# Fitting a nanobody to a rhodanese domain

A surface that mixes greasy side chains with charges and exposed backbone poses a chemical problem: a binder has to cover the nonpolar patches without stranding polar groups away from water. The site studied here, on a rhodanese domain-containing protein from Roseibacillus, offered such a mixture, with leucines and a tryptophan among histidines, cysteines and acidic residues. The binder was a nanobody of 124 residues.

Target sequence: MISSLPDPDRSMKELLREFPSARRALFADFHIGGCQSCAFSEEDTLAEVCRQHELAVTAVQETILRSHEQEQALLVPPLSLKEEMRKENPPLLVDVRTREEHEAVALPGSQLLTESTLGALTASDPTARIILYDHTGKTVLDQVSWFRGHGLKETFALAGGIDAYAREADPSLPRYRLELD

Starting nanobody: QVQLQESGGGLVQTGGSLRLSCKASGRSFLLMDMAWSRQAPGKQREFVASILGGTDSTYYSGSVKGRFTVSRDNAKETVYLQMNDLKPEDSAVYYCAAHKLLINTRGDPFQYYWGRGTQVTVSS

This is the structural model for those sequences.
Amino acid sequence: MISSLPDPDRSMKELLREFPSARRALFADFHIGGCQSCAFSEEDTLAEVCRQHELAVTAVQETILRSHEQEQALLVPPLSLKEEMRKENPPLLVDVRTREEHEAVALPGSQLLTESTLGALTASDPTARIILYDHTGKTVLDQVSWFRGHGLKETFALAGGIDAYAREADPSLPRYRLELD
Amino acid sequence: QVQLQESGGGLVQTGGSLRLSCKASGRSFLLMDMAWSRQAPGKQREFVASILGGTDSTYYSGSVKGRFTVSRDNAKETVYLQMNDLKPEDSAVYYCAAHKLLINTRGDPFQYYWGRGTQVTVSS
Repeated sequence: MISSLPDPDRSMKELLREFPSARRALFADFHIGGCQSCAFSEEDTLAEVCRQHELAVTAVQETILRSHEQEQALLVPPLSLKEEMRKENPPLLVDVRTREEHEAVALPGSQLLTESTLGALTASDPTARIILYDHTGKTVLDQVSWFRGHGLKETFALAGGIDAYAREADPSLPRYRLELD
Repeated sequence: QVQLQESGGGLVQTGGSLRLSCKASGRSFLLMDMAWSRQAPGKQREFVASILGGTDSTYYSGSVKGRFTVSRDNAKETVYLQMNDLKPEDSAVYYCAAHKLLINTRGDPFQYYWGRGTQVTVSS
């Protein structure tokens, strides 16, 4: 089913309700958002935002629609990640959980995200393939958007997090429940 | 807990220049995305300029591009807005804002901060 193009005369509030992925994509690709005062009022139309940022309305419309249709492609299934980690040039696997969680159990070959490693990544090869993971994969796309918006355009996330990976790809990993509410 | 303090506003004649400063207190300034916005009486707040953490990439609204320059001094933890060729329509309260990625936390990985604003008045 093909979604209709975002209406440029609709308010940003209405647009983001219809296309929830748009907030992440607008920041990742055009650096619009992230800070409400930085980019737009929710009452601004898409057309007005594009004018303010000197962006072609059609390019922004296409990005929003593509994001809506393709956000699942930013998620890497556990078995696909397992296969990638076997290759000669595996992706950089980055844990965005807490240090305590990382020390308790972590994916083999992964590094914990710290201020030092983040600084190194943003200064490094912008074409590097990076896969972020958290516990369940539920909020990690926000960090993917941040990475992509800072020039790391080949950033993806592990679908279902380390929990899904332990269940589906590597049963030797300990599984645990965090009391997260 | 980032606090933002703007300074450098004032009265200036058309064609003049001002430099605004925004001092950020807190950790991890290097990776904060910083921005300037402004609000004139009776108008909606509008984006002026931003500068990203890490890459120092800059972005400008069309109304100020070519006249305003955003920059940062990481050692002083300060963001600047150099405003040249000022026009009466640039008169507004200018606000500094920050968007910070939180590391090693559960929940929402982002924090947003606002300054109190500094008045810029451009006389004809």

All structures and outcomes described here were computed, with effects on binding inferred from models of the complex rather than measured. Residues are numbered sequentially along each chain, without an antibody numbering scheme. Every edit was made in the binder, and each variant was compared with the baseline, the best design up to that point.

## CDR2 and the middle of CDR3

Variant 1, Leu52→Arg + Asn104→Gln, gave a predicted loss. In CDR2, Leu52 had rested on the target's His150, whereas arginine only grazed its Ser145 and Gly149. In CDR3, Asn104 had made little contact, and the longer glutamine reached the backbone of target Arg99 and Leu113. Despite those hydrogen bonds, the pose shifted and the binder's Phe47 left target Cys38 and His53. Neither edit could be blamed individually.

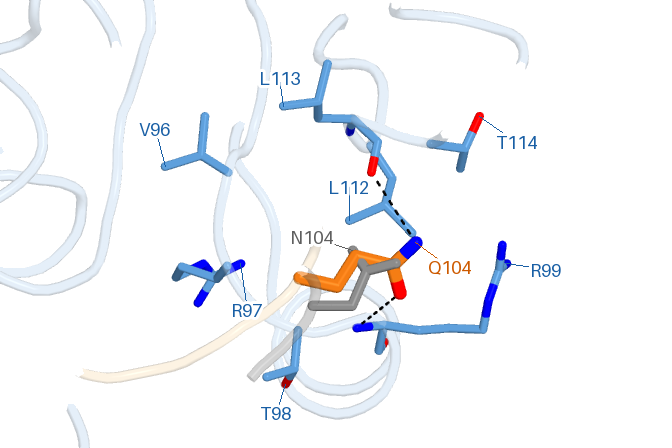
Asn104→Gln beside target Arg97, Thr98, Arg99 and Leu113, with the old side chain gray, the new one orange and target residues blue. Here and below, any dashes link polar atoms that lie close in one sampled model; some don't hold up in repeat predictions, and the text doesn't count them.

Variant 2, Ile103→Arg + Pro109→Leu, was predicted to be severely damaging. These CDR3 residues had both made packing contacts, Ile103 with target Leu113, Thr114, Glu115 and Leu118, and Pro109 with target Gln143. No reliable binding arrangement emerged afterwards. Putting a charge against leucines could have been responsible, as could removing the proline's restraint on the loop.

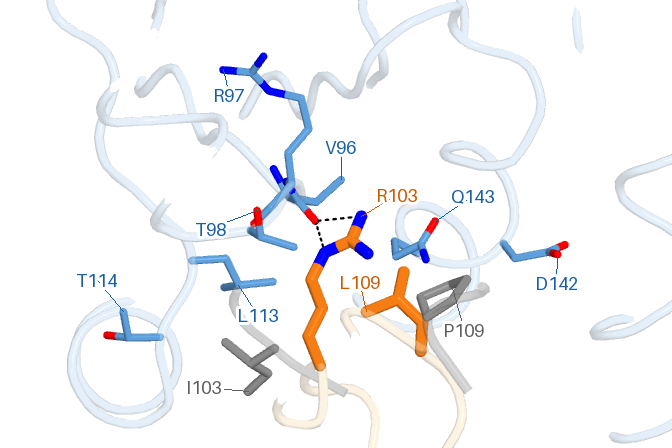
Ile103→Arg + Pro109→Leu, with target Leu113, Thr114, Asp142 and Gln143.

With variant 3, Asn104→Leu, predicted affinity decreased sharply, and the binder could not be placed with confidence. Asparagine had only brushed target Arg97, Thr98, Arg99, Leu112 and Leu113. Leucine is similar in size but has no side-chain hydrogen bonding, which suggested that the amide mattered, perhaps beside exposed backbone or in shaping CDR3.

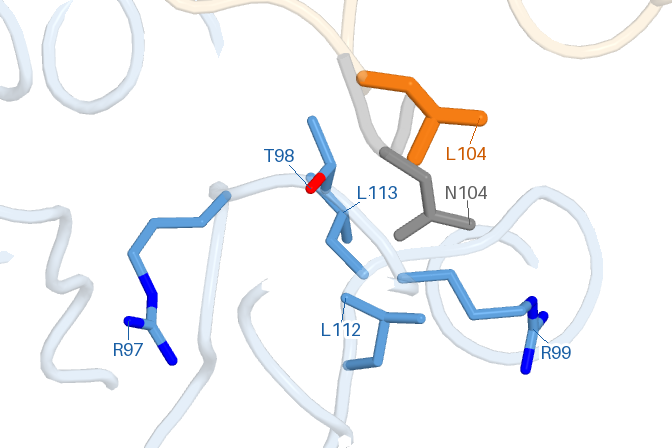
Asn104→Leu near target Arg97, Thr98, Arg99, Leu112 and Leu113.

In variant 4, Tyr59→Ile, the modelled interface deteriorated. This CDR2 tyrosine had both packed against and hydrogen-bonded to target His31. Isoleucine, shorter and without a hydroxyl, kept no stable contact. The binder shifted, and its Phe47 moved from target Cys38 and His53 onto His31, evidently without making up for the tyrosine.

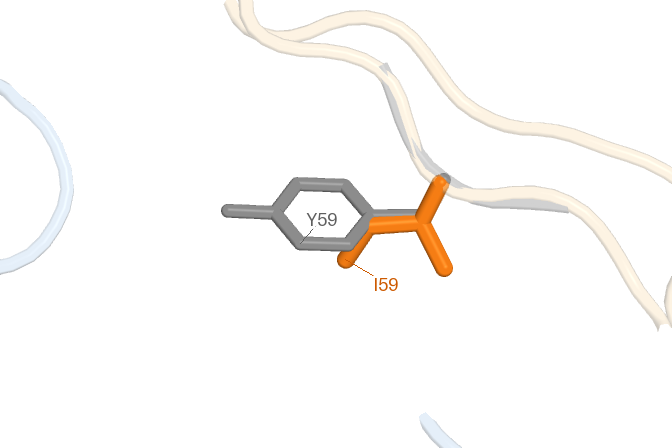
Tyr59→Ile, with the old binder laid onto the new pose and no target residue near enough to be drawn.

Variant 5, Asn104→Ile, brought a large predicted loss. Asparagine's light contact with the target around Arg97 and Leu113 gave way to a complex too uncertain to interpret. Since leucine had behaved alike, the likely problem was the missing polar group rather than one particular branching pattern.

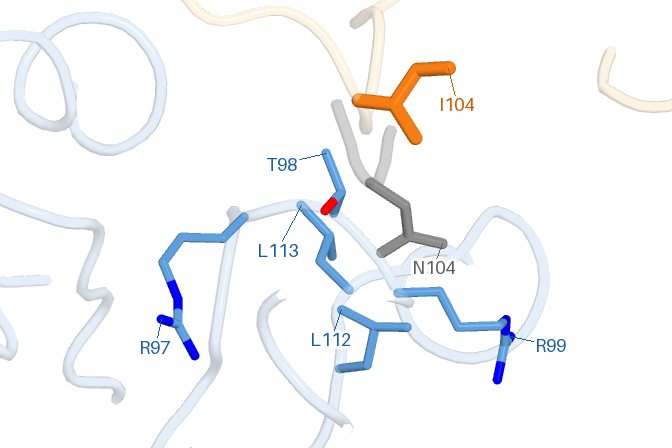
Asn104→Ile alongside target Arg97, Thr98, Arg99, Leu112 and Leu113.

## CDR1 and the CDR2 tyrosine

Variant 6, Leu31→Ile + Tyr59→Trp, lowered predicted affinity. In CDR1, isoleucine preserved leucine's contact with target Leu118. Tryptophan packed against target Phe30 as well as His31, but tyrosine's hydrogen bond disappeared, and the binder's Tyr112 lost its packing with target Gly34. The missing bond was a plausible cause, consistent with variant 4, although the CDR1 edit may have contributed.

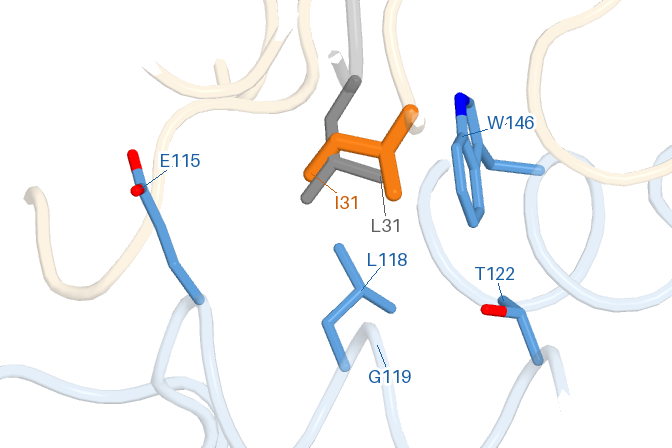
Leu31→Ile with target Glu115, Leu118, Thr122 and Trp146.

For variant 7, Ser28→Met, the modelled interface deteriorated badly. The CDR1 serine had donated a hydrogen bond to target Glu115. Methionine is bulkier and has no donor to offer a carboxylate, either of which might explain why no dependable pose was found.

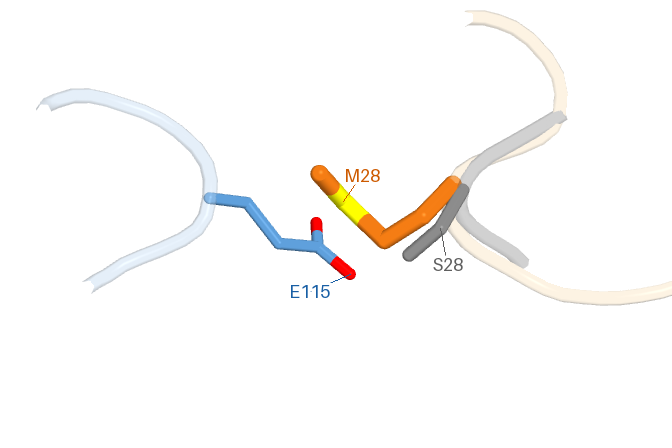
Ser28→Met next to target Glu115, with the variant laid onto the earlier design's pose.

## The base of CDR3 and the cysteine-bearing stretch

Variant 8, His99→Glu, produced a predicted gain and became the baseline. At the base of CDR3, glutamate lay against target Gly34 and Cys35, just as histidine had. The binder's framework residues Ser37 and Trp114 picked up target Cys38, while its Arg106 lost a salt bridge to target Glu101 and its Tyr112 eased off target Gly34. These contacts did not clearly explain the gain.

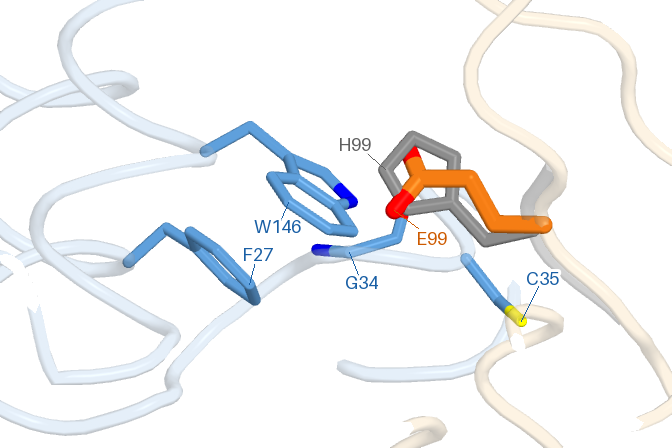
His99→Glu among target Phe27, Gly34, Cys35 and Trp146.

Variant 9, Thr55→Ile + Ser57→Asp + Tyr112→Thr, was predicted to be advantageous, and all three edits were carried forward. In CDR2, isoleucine packed against target His150, which threonine had scarcely reached, while position 57 had no lasting contact before or after. In CDR3, Tyr112 had skimmed target Gly34 to Gln36, and the threonine now hydrogen-bonded to target Ser37. The binder's Glu99 also gained packing and a backbone hydrogen bond with target Gln36. The smaller residue at 112 may have let this region settle, but the credit belonged to the set.

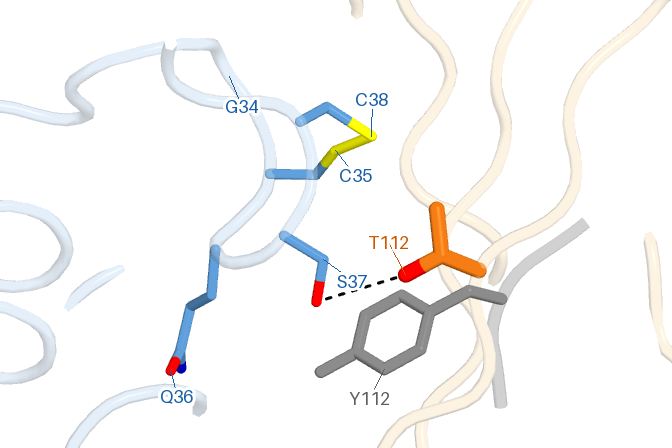
Tyr112→Thr beside the target stretch from Gly34 to Cys38.

Variant 10, Glu99→Gly + Asn104→Gln, caused a steep decrease in predicted affinity and left no trustworthy pose. In the baseline, Glu99 hydrogen-bonded to the backbone of target Gln36 and Ser37 and to that serine's side chain, while Asn104 now bonded to the backbone of target Arg97 and Leu113. Glycine removed the carboxylate and glutamine lengthened the amide's reach, so both polar anchors were probably disturbed.

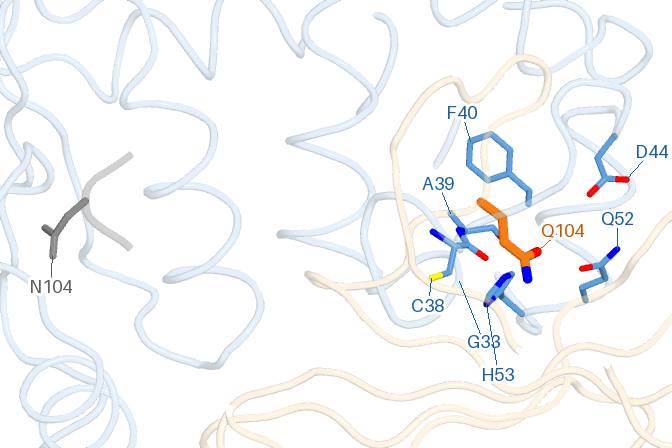
Asn104→Gln, with the variant laid onto the earlier design's pose and target Cys38, Phe40, Gln52 and His53 among the residues drawn.

## The Leu118 patch and the histidine face

Variant 11, Ile103→Phe, was predicted to be tolerated, with essentially no change, and was not adopted. Isoleucine in this baseline touched target Leu113 and Thr114, and the ring extended that coverage to Glu115 and Leu118. Next door, the binder's Asn104 exchanged its backbone partners, target Arg97 and Leu113, for Arg99. The extra packing may have been offset by that rearrangement.

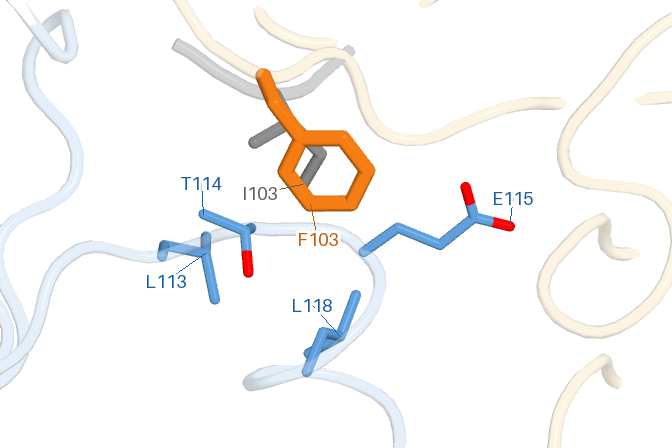
Ile103→Phe against target Leu113, Thr114, Glu115 and Leu118.

Variant 12, Leu31→Pro + Ser50→Ile, was predicted to be damaging. Leucine had lain against target Glu115 and Leu118, whereas proline only brushed target Trp146. In CDR2, position 50 switched from target Gly34 to His31, and the binder's Glu99 lost its packing with target Gln36. Uncovering Leu118 and constraining the CDR1 backbone were plausible costs, though inseparable from the second edit.

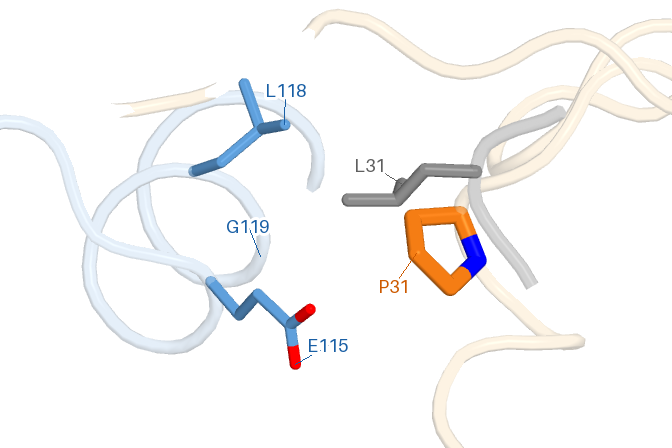
Leu31→Pro near target Glu115, Leu118 and Gly119.

Variant 13, Leu52→Arg, this time alone, decreased predicted affinity. Where leucine had simply packed against target His150, arginine added hydrogen bonds to target His31 and the backbone of Phe27, Ala28 and Gly149. However, the pose moved, breaking the bond between the binder's Tyr59 and target His31. The long side chain seemed to gain its contacts at the expense of established ones.

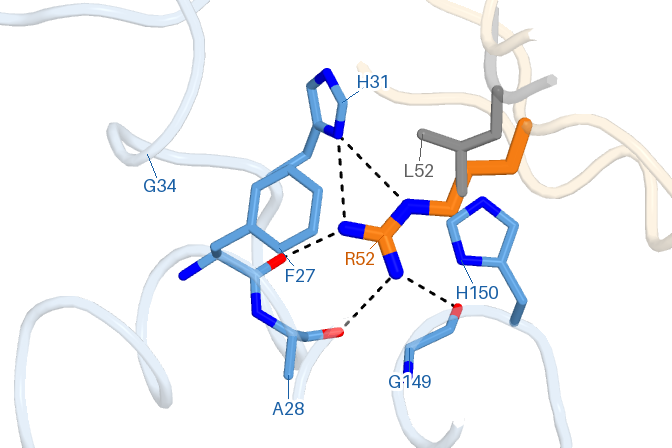
Leu52→Arg among target Phe27, Ala28, His31, Gly149 and His150.

With variant 14, Gly54→Val + Ile103→Phe, the modelled interface improved, and both edits entered the baseline. In CDR2, valine packed against target Thr122, which glycine had hardly touched. Phenylalanine again spread onto target Glu115 and Leu118, the binder's Asn104 again switched to the backbone of target Arg99, and the binder's Arg106 gained contact with target Leu178. Because phenylalanine alone had been neutral on the same baseline, the gain pointed to valine, possibly acting together with the ring.

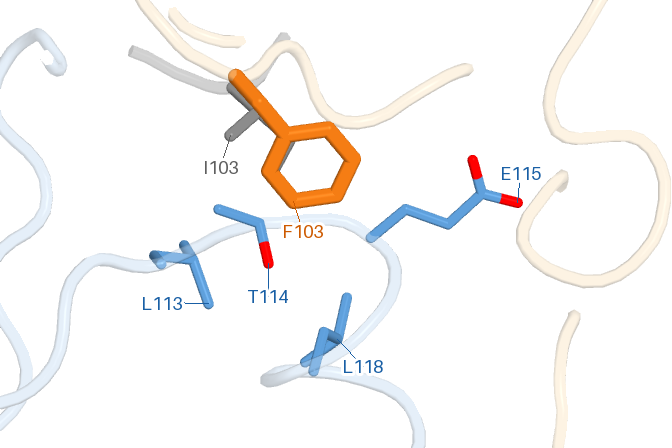
Ile103→Phe with target Leu113, Thr114, Glu115 and Leu118.

Variant 15, Gly53→Arg + Tyr59→Thr + Ala98→Glu, resulted in a heavy predicted loss, with no credible complex to examine. Gly53 in CDR2 had lain just within reach of target His150, Tyr59 had held target His31, and Ala98 in CDR3 had no regular target contact. Losing tyrosine fitted the earlier results, but putting charges in place of two small residues could also have disrupted the binder.

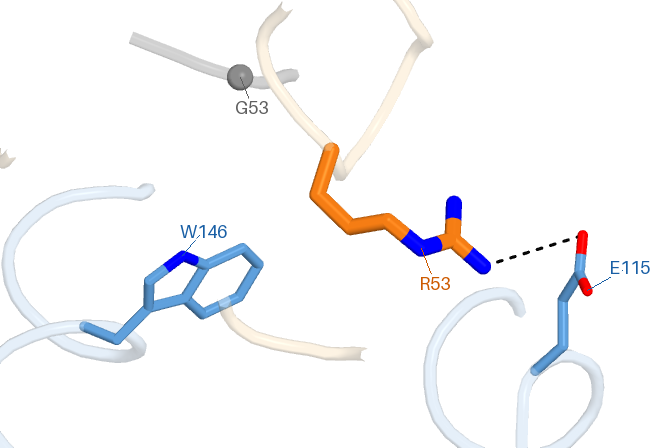
Gly53→Arg with target Glu115 and Trp146.

Variant 16, Leu52→Phe, led to a predicted loss. The ring kept leucine's contact with target His150 and added Phe27, His31 and Gly34. In CDR3, however, Pro109 drew away from target Asp142 and Thr112 from target Ser37. As with arginine, a larger residue here apparently compromised the fit elsewhere.

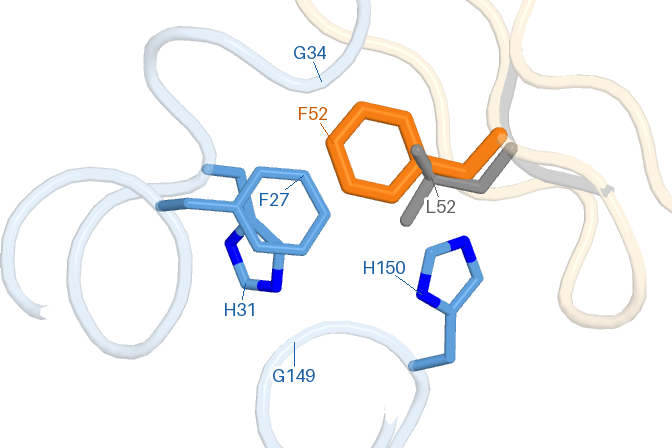
Leu52→Phe beside target Phe27, His31, Gly34 and His150.

In variant 17, Phe103→Tyr, predicted affinity decreased. Tyrosine retained target Leu113, Thr114 and Glu115 but lost Leu118, and its hydroxyl gained no hydrogen bond to the target. A polar tip probably suited this patch less well than plain hydrocarbon.

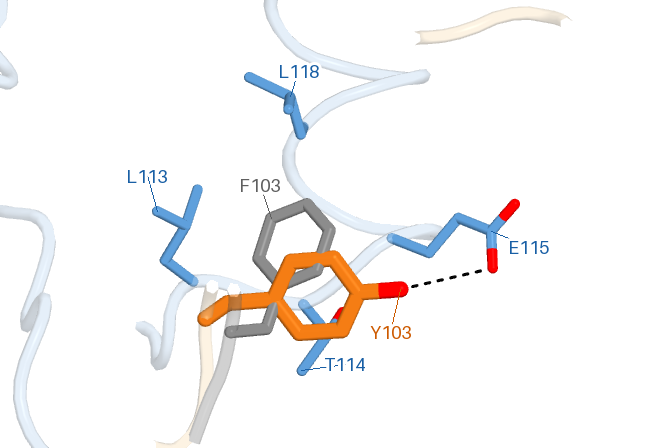
Phe103→Tyr next to target Leu113, Thr114, Glu115 and Leu118.

## The whole interface

The best design was variant 14, carrying Gly54→Val + Thr55→Ile + Ser57→Asp + His99→Glu + Ile103→Phe + Tyr112→Thr. Its interface was modelled with confidence and represented a large predicted gain over the start.

Final nanobody: QVQLQESGGGLVQTGGSLRLSCKASGRSFLLMDMAWSRQAPGKQREFVASILGVIDDTYYSGSVKGRFTVSRDNAKETVYLQMNDLKPEDSAVYYCAAEKLLFNTRGDPFQTYWGRGTQVTVSS

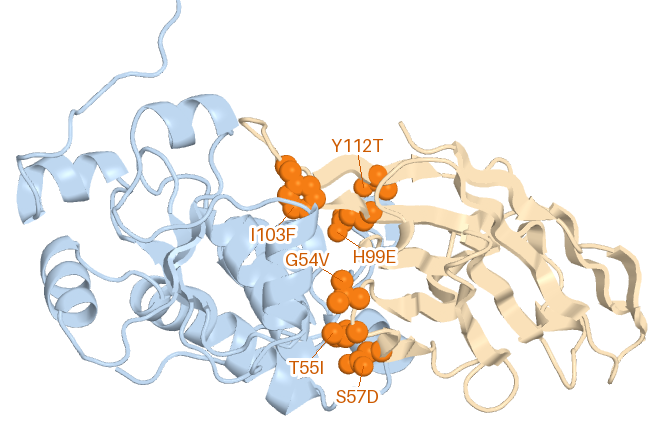
The final complex, with the target pale blue, the binder pale orange and side chains that differ from the start as orange spheres.

The predictions favored nonpolar side chains of suitable size along the target's helical surface: binder Leu31 and Phe103 against target Leu118, binder Val54 against target Thr122, and binder Leu52 and Ile55 against target His150. Phenylalanine was about as good as isoleucine at 103, and Ile55 was tested only in combination. The binder's Leu101 and Phe110 covered target Trp146 but were never varied.

Around that packing, the models favored specific polar partners: binder Ser28 for target Glu115, binder Tyr59 for target His31, binder Glu99 for the backbone of target Gln36, and binder Asn104 for the backbone near target Arg99. Salt bridges from binder Lys65 to target Glu54 and from binder Arg106 to target Glu101 were also present, though not tested directly.

The predictions argued against nonpolar replacements at binder positions 28, 59 and 104, against residues larger than leucine at 52, and against a polar tip at 103. On this target, added contacts were not enough to improve predicted binding, especially when they displaced those already in place.